The starting design was a nanobody set against a YlxR domain-containing protein from Lachnospiraceae. Numbering runs sequentially along each chain, not by an antibody scheme.

Target sequence: MAKKIPMRQCIGCGEMKSKKEMIRVLRTDEQGIILDATGRKNGRGAYICPDPECMRKARKSRGLDRAFKMPVPDEIYDSLTKEIEVFE

Starting nanobody: DVQLVESGGGLVQPGGSLRLSCAYSGSIEDISAMDWYRQAPGKERELVAGIFSDEGTGADSTNYADSVKGRFTISRDSAKNTVYLQMNSLKPEDTAVYYCNAMVAEEDYINSYWGQGTQVTVSS

Predicted starting complex, target first:
Amino acid sequence: MAKKIPMRQCIGCGEMKSKKEMIRVLRTDEQGIILDATGRKNGRGAYICPDPECMRKARKSRGLDRAFKMPVPDEIYDSLTKEIEVFE
Amino acid sequence: DVQLVESGGGLVQPGGSLRLSCAYSGSIEDISAMDWYRQAPGKERELVAGIFSDEGTGADSTNYADSVKGRFTISRDSAKNTVYLQMNSLKPEDTAVYYCNAMVAEEDYINSYWGQGTQVTVSS
């Protein structure tokens, strides 16, 4: 049987999508919270659509705070949103 | 794996109250957050409320959609492995299927588990 593509929840819009369609978001000890476009960096990742609106939704819903069990400042959400805009 | 079962939905008049329950079981040690979502016909699923245990303080942290703040309260009873959504001052706009969701820390990602949903209908 063909292997099923893993599905992940977007922490912005809440929809289940293929991880190949999304950007990985990592909590790291040294660099804080970063985007991992390659998917190869060490750590436990949450996922988000490559759409800046989804990060704006995550800011309102505290998606990263819930995923990582910590308060995440609005400035971090804003910085990540700008990074996603550049990915386009 | 985590299993979720919602209950407590029903028909209620505007201004009324309901309490939804979400019983969770399985590999619950790795639950990062428990959330309530809702989806009305023809609309996108939206987060209603979330609860997680803050690693730094050890206290529960909660968040709410603007449309339900002051009316809905999410809470957790860890002894019963159950998350609640107390819904007060219900409005017709609150009519939706309500879903329980668990964010679970897996080996290298945050996974998501969903319940089957429970219908809430607010109608006069």

All structures and outcomes were computed, not measured, with each substitution's effect inferred from the predicted interface.

The nanobody's Ala33 and Asp35 (CDR1), Phe52 (CDR2) and Met103 (CDR3) surrounded Arg66 on a target helix, with Asp35 forming a salt bridge. CDR3 also paired its backbone with the target's strand at Gly45 and reached target Arg8 and Gln9. Framework residues added contacts with target Gln9, Lys57, Ser61 and Arg62.

Each mutant was built from the best design so far and compared with it. Substitutions were carried forward only when that design was replaced.

## Mutant 1: CDR3

Swapping in Asn101Gln gave a stronger predicted binder, which became the best design so far. Asparagine had only grazed target Gln9, whereas glutamine hydrogen-bonded to it. The extra methylene probably brought the amide within reach.

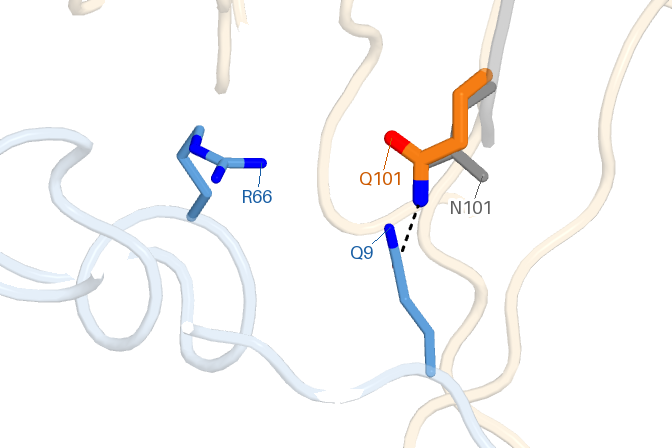
Asn101Gln near target Gln9 and Arg66, with the old side chain gray, the new one orange and target residues blue. In every panel, a dashed line is a polar contact in that particular model; the text counts only contacts that most of the models share.

## Mutant 2: CDR2

Asp54Tyr was predicted to reduce binding. Aspartate had brushed target Lys69 and Pro71, while tyrosine packed against target Met70 and Pro71 and hydrogen-bonded to Asp65. However, binder Asp35 and Leu47 stopped packing against target Arg66, and binder Glu44 lost its salt bridge to target Lys57. These losses may have outweighed the local gain.

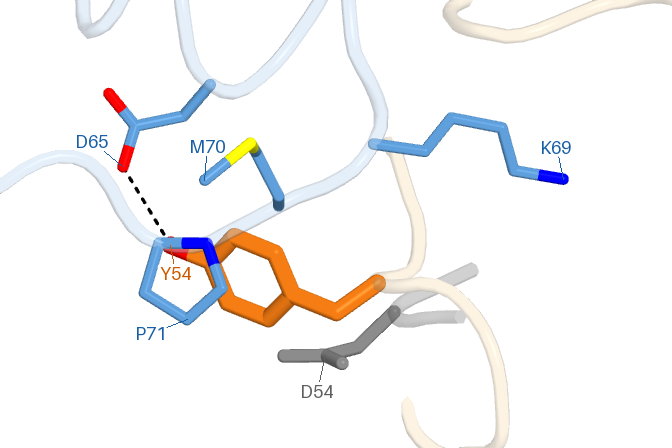
Asp54Tyr near target Asp65, Lys69, Met70 and Pro71.

## Mutant 3: CDR2

Gly50Ile seemed to hurt predicted binding badly. Glycine had scarcely met target Arg66, whereas isoleucine pressed against both it and Arg62. Framework hydrogen bonds to target Gln9 and Ser61 disappeared, suggesting that the added bulk disturbed how the nanobody sat.

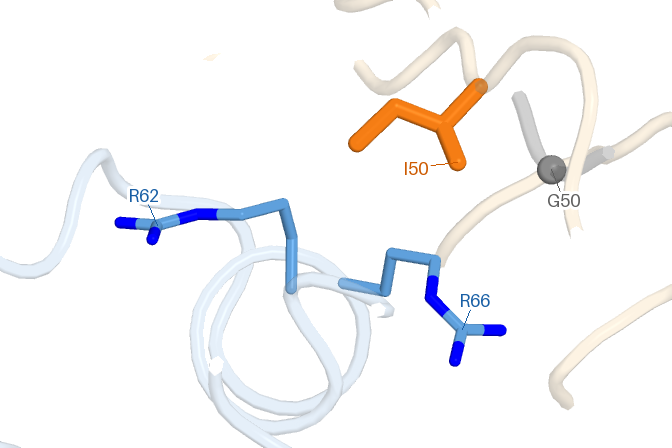
Gly50Ile beside target Arg62 and Arg66.

## Mutant 4: CDR2

According to the model, Phe52Arg likely diminished binding greatly. The aromatic ring had nestled among target Asp65, Arg66, Lys69 and Met70, but the mutant could not be placed reliably. A positive charge plausibly suited this partly basic patch poorly.

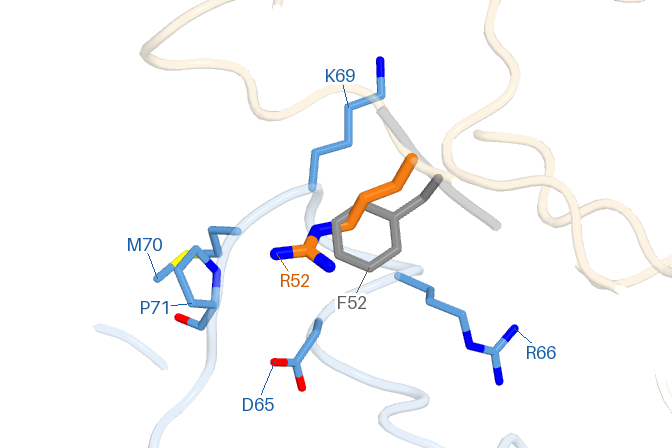
Phe52Arg among target Asp65, Arg66, Lys69 and Met70.

## Mutant 5: CDR2 and CDR3

With Phe52Leu, Tyr109Arg, Ile110Glu and Asn111Ser, predicted binding went sharply downward. No dependable arrangement emerged. Besides losing the ring at 52, the binder gained a charge where Ile110 had lain against target Arg44, Ala46 and Ala67. Either could have mattered, but neither was tested alone.

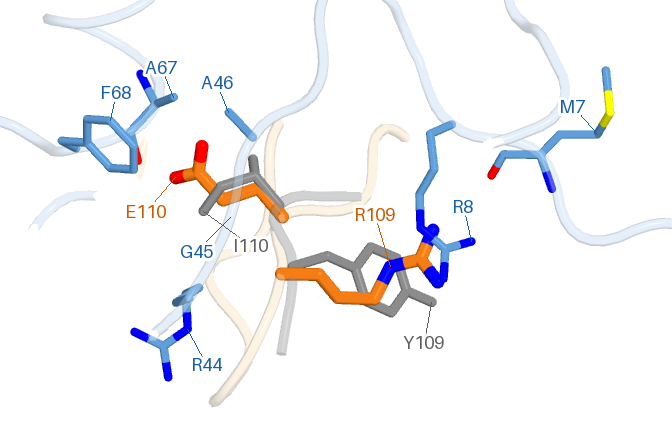
Ile110Glu and Tyr109Arg, laid onto the earlier design's pose, near target Arg8, Arg44 and Ala67.

## Mutant 6: CDR1 and CDR3

Introducing Ile31Tyr, Met103Gln and Tyr109Phe left a much weaker predicted binder, whose position on the target was uncertain. Met103 had packed against target Arg66 and Ala67, where a polar amide might fit poorly. The added bulk at 31 and the lost hydroxyl at 109 could also have contributed.

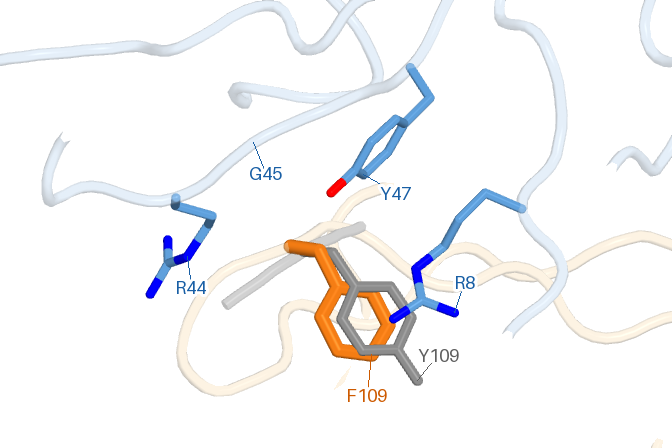
Tyr109Phe near target Arg8, Arg44 and Tyr47.

## Mutant 7: All three loops

The prediction for Asp35Gln, Ser53Asn, Glu55Gln and Asn111Met was a large reduction in binding. Gln35 hydrogen-bonded to target Arg66 but could not form a salt bridge, and Gln55 gave up the one to target Arg27. Met111 gained packing against target Arg8. Removing two acids facing a basic surface may have been costly, though their effects were not separated.

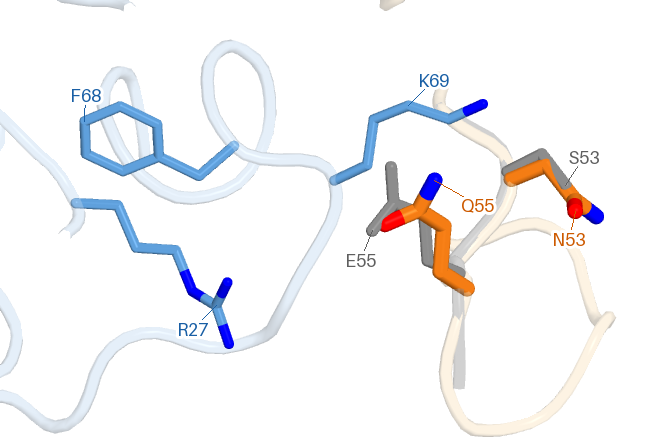
Glu55Gln and Ser53Asn near target Arg27 and Lys69.

## Mutant 8: CDR3

Ile110Leu appeared to hurt binding in the model. Leucine kept the backbone hydrogen bond to target Gly45 and the packing against Ala46 and Ala67, but lost Arg44. The two side chains are isomers, so the position of the branch probably mattered.

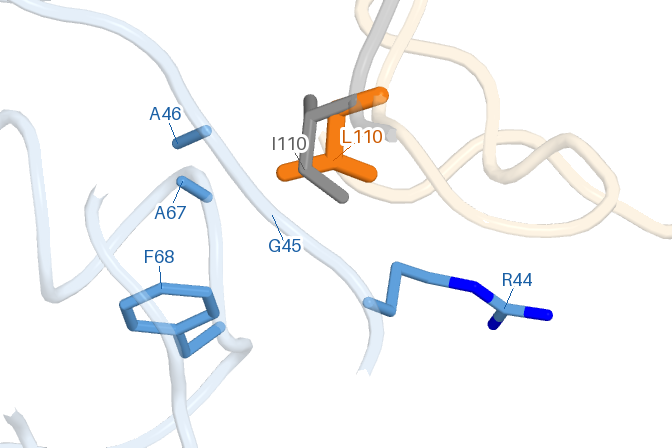
Ile110Leu among target Arg44, Gly45, Ala46 and Ala67.

## Mutant 9: CDR2 and CDR3

Phe52Thr, Asp108Leu, Tyr109Glu and Ser112Glu together likely weakened binding severely, and the model found no trustworthy pose. The substitutions removed two aromatic rings and replaced the serine that had hydrogen-bonded to target Gln9. Extra acids did not rescue this mutant, despite the basic target.

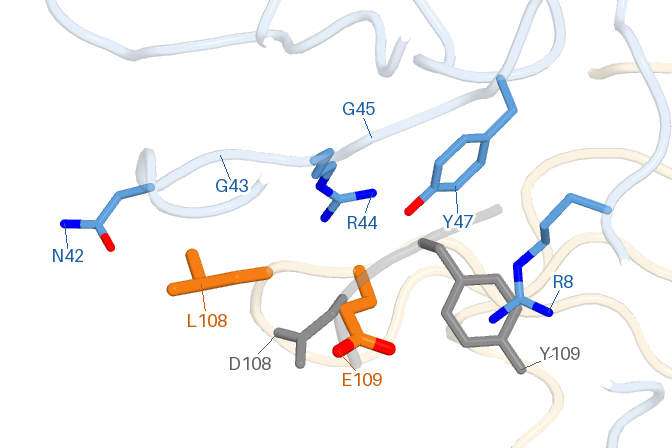
Asp108Leu and Tyr109Glu near target Arg8, Arg44 and Gly45.

## Mutant 10: All three loops

For Ser32Asn, Gly50Val, Tyr109Arg and Ser112Ile, the computed direction of binding was steeply downward. Asn32 preserved serine's contacts, but Arg109 put a like charge beside target Arg8, and Ile112 could not hydrogen-bond to target Gln9. Val50 pressed on target Arg66 while framework contacts were lost, echoing Gly50Ile.

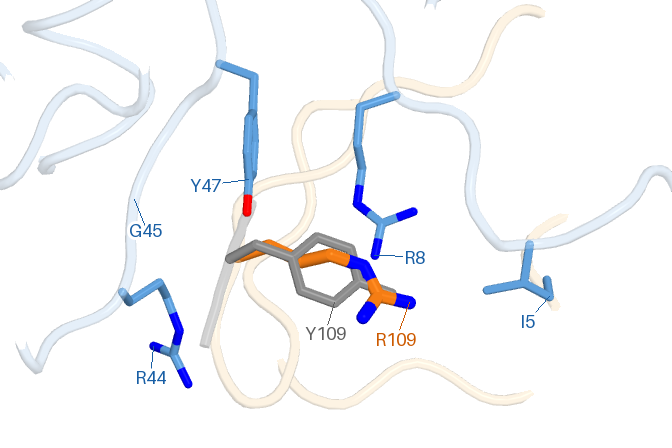
Tyr109Arg near target Arg8 and Tyr47.

## Mutant 11: CDR3

Swapping in Gln101Leu produced a weaker predicted binder. Leucine made only glancing contact with target Gln9, and the hydrogen bond was gone. Since leucine is similar in size to glutamine, this supported a role for the polar amide.

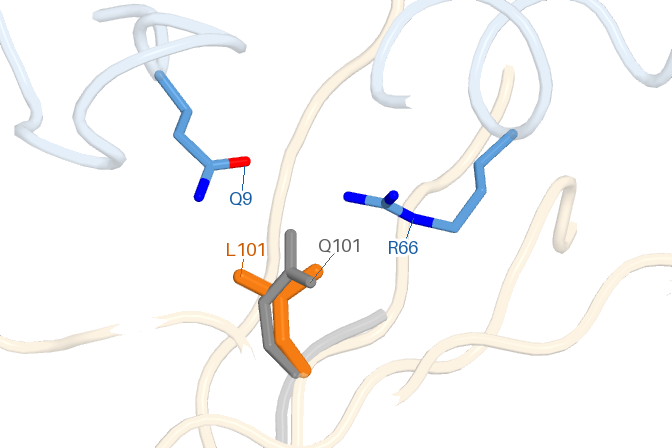
Gln101Leu near target Gln9 and Arg66.

## Mutant 12: CDR2 and CDR3

Asp54Trp, Glu55Asp, Ile110Pro and Asn111Asp were predicted to reduce binding greatly, and the complex could not be modelled with confidence. Proline lacks a backbone NH and restricts the chain, so it may have disrupted the pairing of binder position 110 with target Gly45. The other substitutions could have shared the blame.

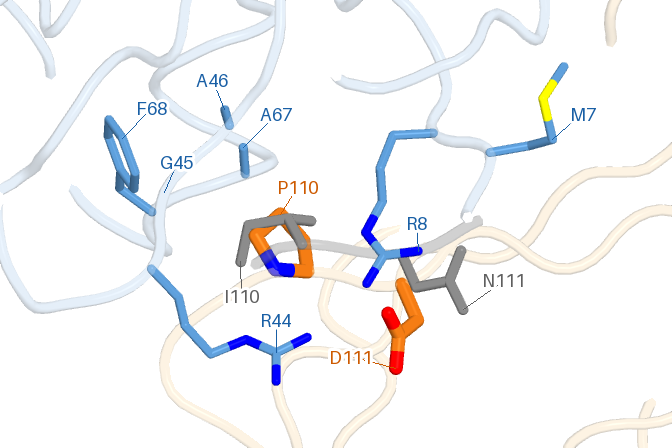
Ile110Pro and Asn111Asp near target Arg8, Gly45 and Ala46.

## Mutant 13: All three loops

Ser32Ala, Glu55Asn and Asp108Phe seemed to damage predicted binding heavily. Ala32 lost the hydrogen bond to the backbone of target Ala67, and Asn55 lost the salt bridge to target Arg27. Phe108 kept its backbone bond to target Gly45 but added no packing to compensate. No single cause was isolated.

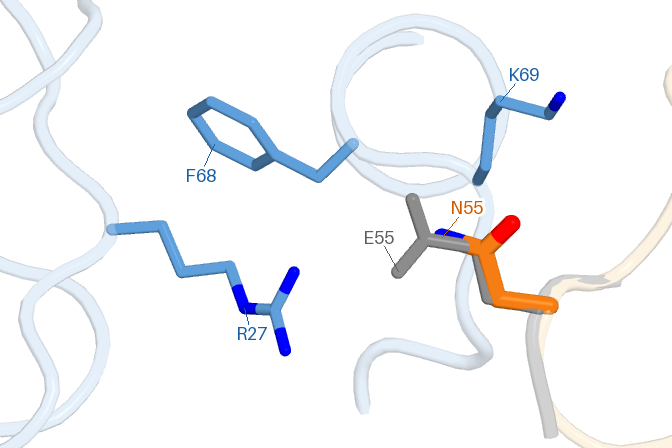
Glu55Asn near target Arg27 and Lys69.

## Mutant 14: All three loops

By the model's account, Ala33Ser, Gly56Glu and Ser112Gly likely enhanced binding greatly, making this the best design so far. Ser33 still packed against target Arg66, Glu56 made no lasting contact, and Gly112 gave up a hydrogen bond to target Gln9.

The gains lay elsewhere. Binder Met103 reached target Ile11, binder Ile110 reached target Phe68, and binder Asn111 hydrogen-bonded to the backbone of target Met7. Glycine may have let CDR3 settle closer, but the credit belonged to the three substitutions together.

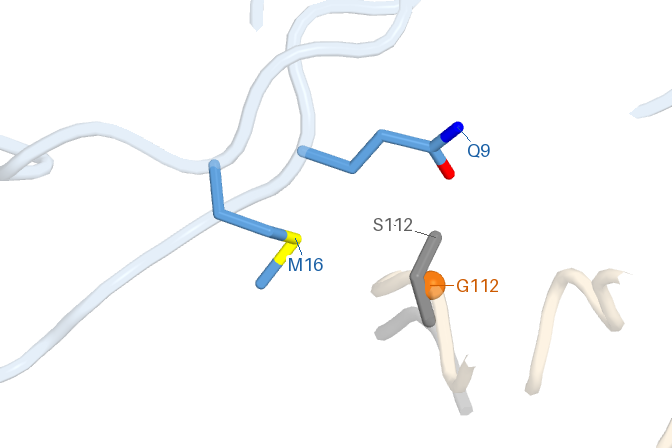
Ser112Gly near target Gln9 and Met16.

## Mutant 15: CDR2 and CDR3

With Phe52Leu, Glu107Asp and Gly112Ser, predicted binding fell a long way, and no reliable pose remained. Every mutant that replaced Phe52 had ended this way, suggesting that even hydrophobic leucine could not stand in for the ring. Restoring serine at 112 may also have undone some of the preceding gain.

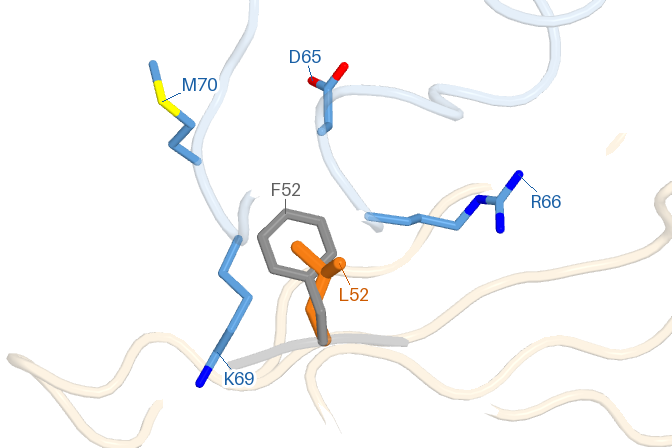
Phe52Leu, laid onto the earlier design's pose, among target Asp65, Arg66, Lys69 and Met70.

## Mutant 16: CDR3

Met103Leu left the nanobody a weaker predicted binder. Leucine touched the same target residues, Ile11, Arg66 and Ala67, while framework contacts around target Gln9 and Met16 shifted. The contacts offered no clear explanation, though unbranched methionine may have fitted more easily.

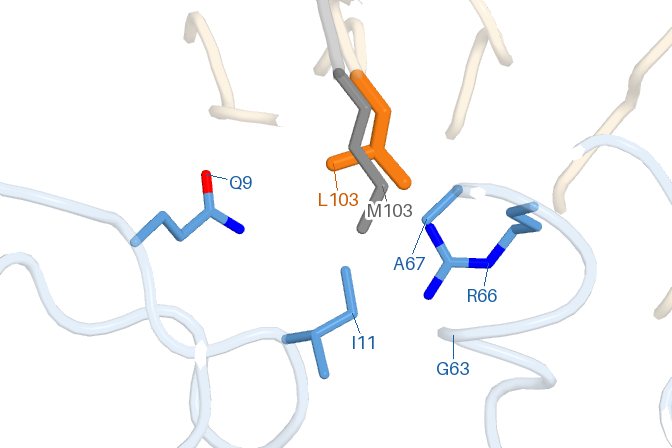
Met103Leu among target Ile11, Arg66 and Ala67.

## Mutant 17: CDR1 and CDR3

The predicted call on Ser33Gly, Met103Trp and Tyr109Gly was much poorer binding. Both glycines gave up packing, Gly33 against target Arg66 and Gly109 against target Arg8, while bulky Trp103 reached no new partners. Binder Asp108 gained salt bridges to target Arg8 and Lys19, which apparently did not make up the difference.

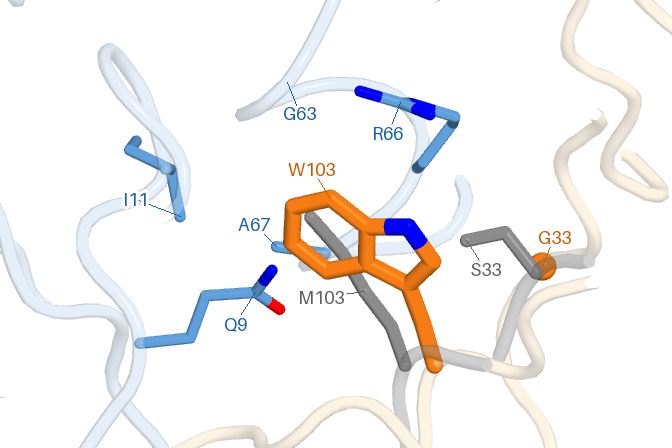
Met103Trp and Ser33Gly near target Ile11, Arg66 and Ala67.

## Mutant 18: CDR1

Asp35Glu seemed to hurt modelled binding. The salt bridge to target Arg66 survived, but binder Met103 lost contact with target Ile11. The longer acid may have nudged the surrounding packing out of place.

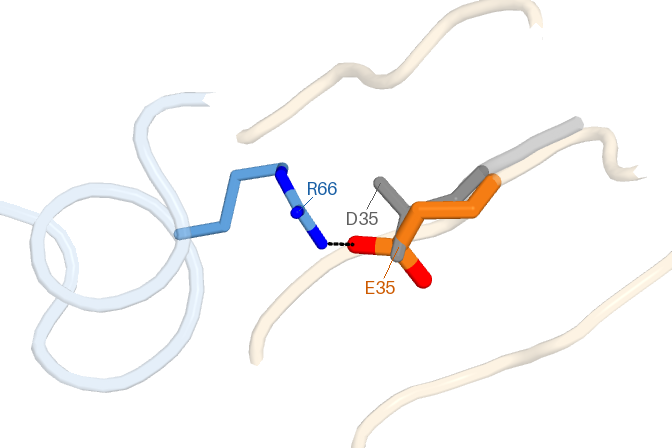
Asp35Glu beside target Arg66.

## Mutant 19: All three loops

According to the model, Ser32Asn, Met34Leu, Glu55Ile and Gln101Asn likely enhanced binding, and this mutant became the best design so far. Asn32 kept the hydrogen bond to target Ala67, and Leu34 made no steady contact with the target. Ile55 retained its backbone bond and packing with target Lys69 but lost the Arg27 salt bridge, which was therefore dispensable here.

Asn101, the original residue, now hydrogen-bonded to target Gln9, suggesting that the amide length needed depended on its surroundings. Binder Ile110 and Trp114 gained packing against target Ala46 and Gln9, respectively. No one substitution could be credited.

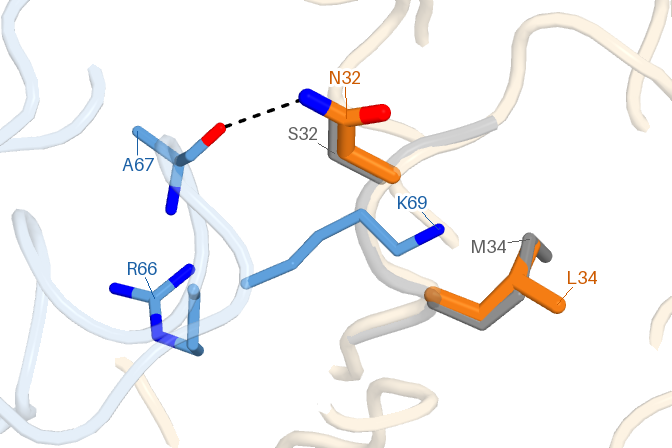
Ser32Asn and Met34Leu near target Arg66, Ala67 and Lys69.

## The resulting design

The best design overall was mutant 19: DVQLVESGGGLVQPGGSLRLSCAYSGSIEDINSLDWYRQAPGKERELVAGIFSDIETGADSTNYADSVKGRFTISRDSAKNTVYLQMNSLKPEDTAVYYCNAMVAEEDYINGYWGQGTQVTVSS

It differed from the start by Ser32Asn, Ala33Ser, Met34Leu, Glu55Ile, Gly56Glu and Ser112Gly. Its interface was modelled with confidence, and its predicted binding was far better than the starting design's.

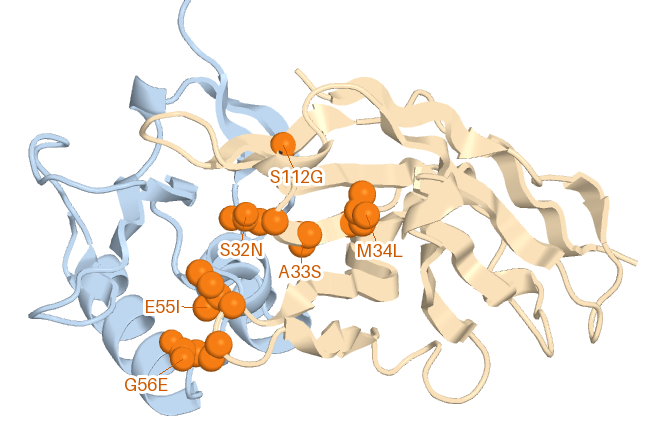
The final complex, with the target pale blue, the binder pale orange and side chains that differ from the start as orange spheres.

## What the predictions favored

Around target Arg66, the predictions favored a short acid at binder position 35, an aromatic phenylalanine at 52, flexible methionine at 103 and glycine at 50. Along the target's strands, they favored isoleucine at binder position 110, with its backbone paired to target Gly45, and an amide at 101 able to reach target Gln9.

Tyrosine at binder position 109, a hydrogen-bonding side chain at 32 and glycine at 112 were also favored, though only on evidence from combined substitutions. Position 55 kept its backbone bond to target Lys69 without needing a charge.

The predictions argued against bulk at binder position 50, tyrosine at 54 and positive charges beside the target's arginines. They also discouraged seemingly conservative swaps at 35, 103 and 110, where side-chain shape appeared to matter even when the chemistry stayed the same.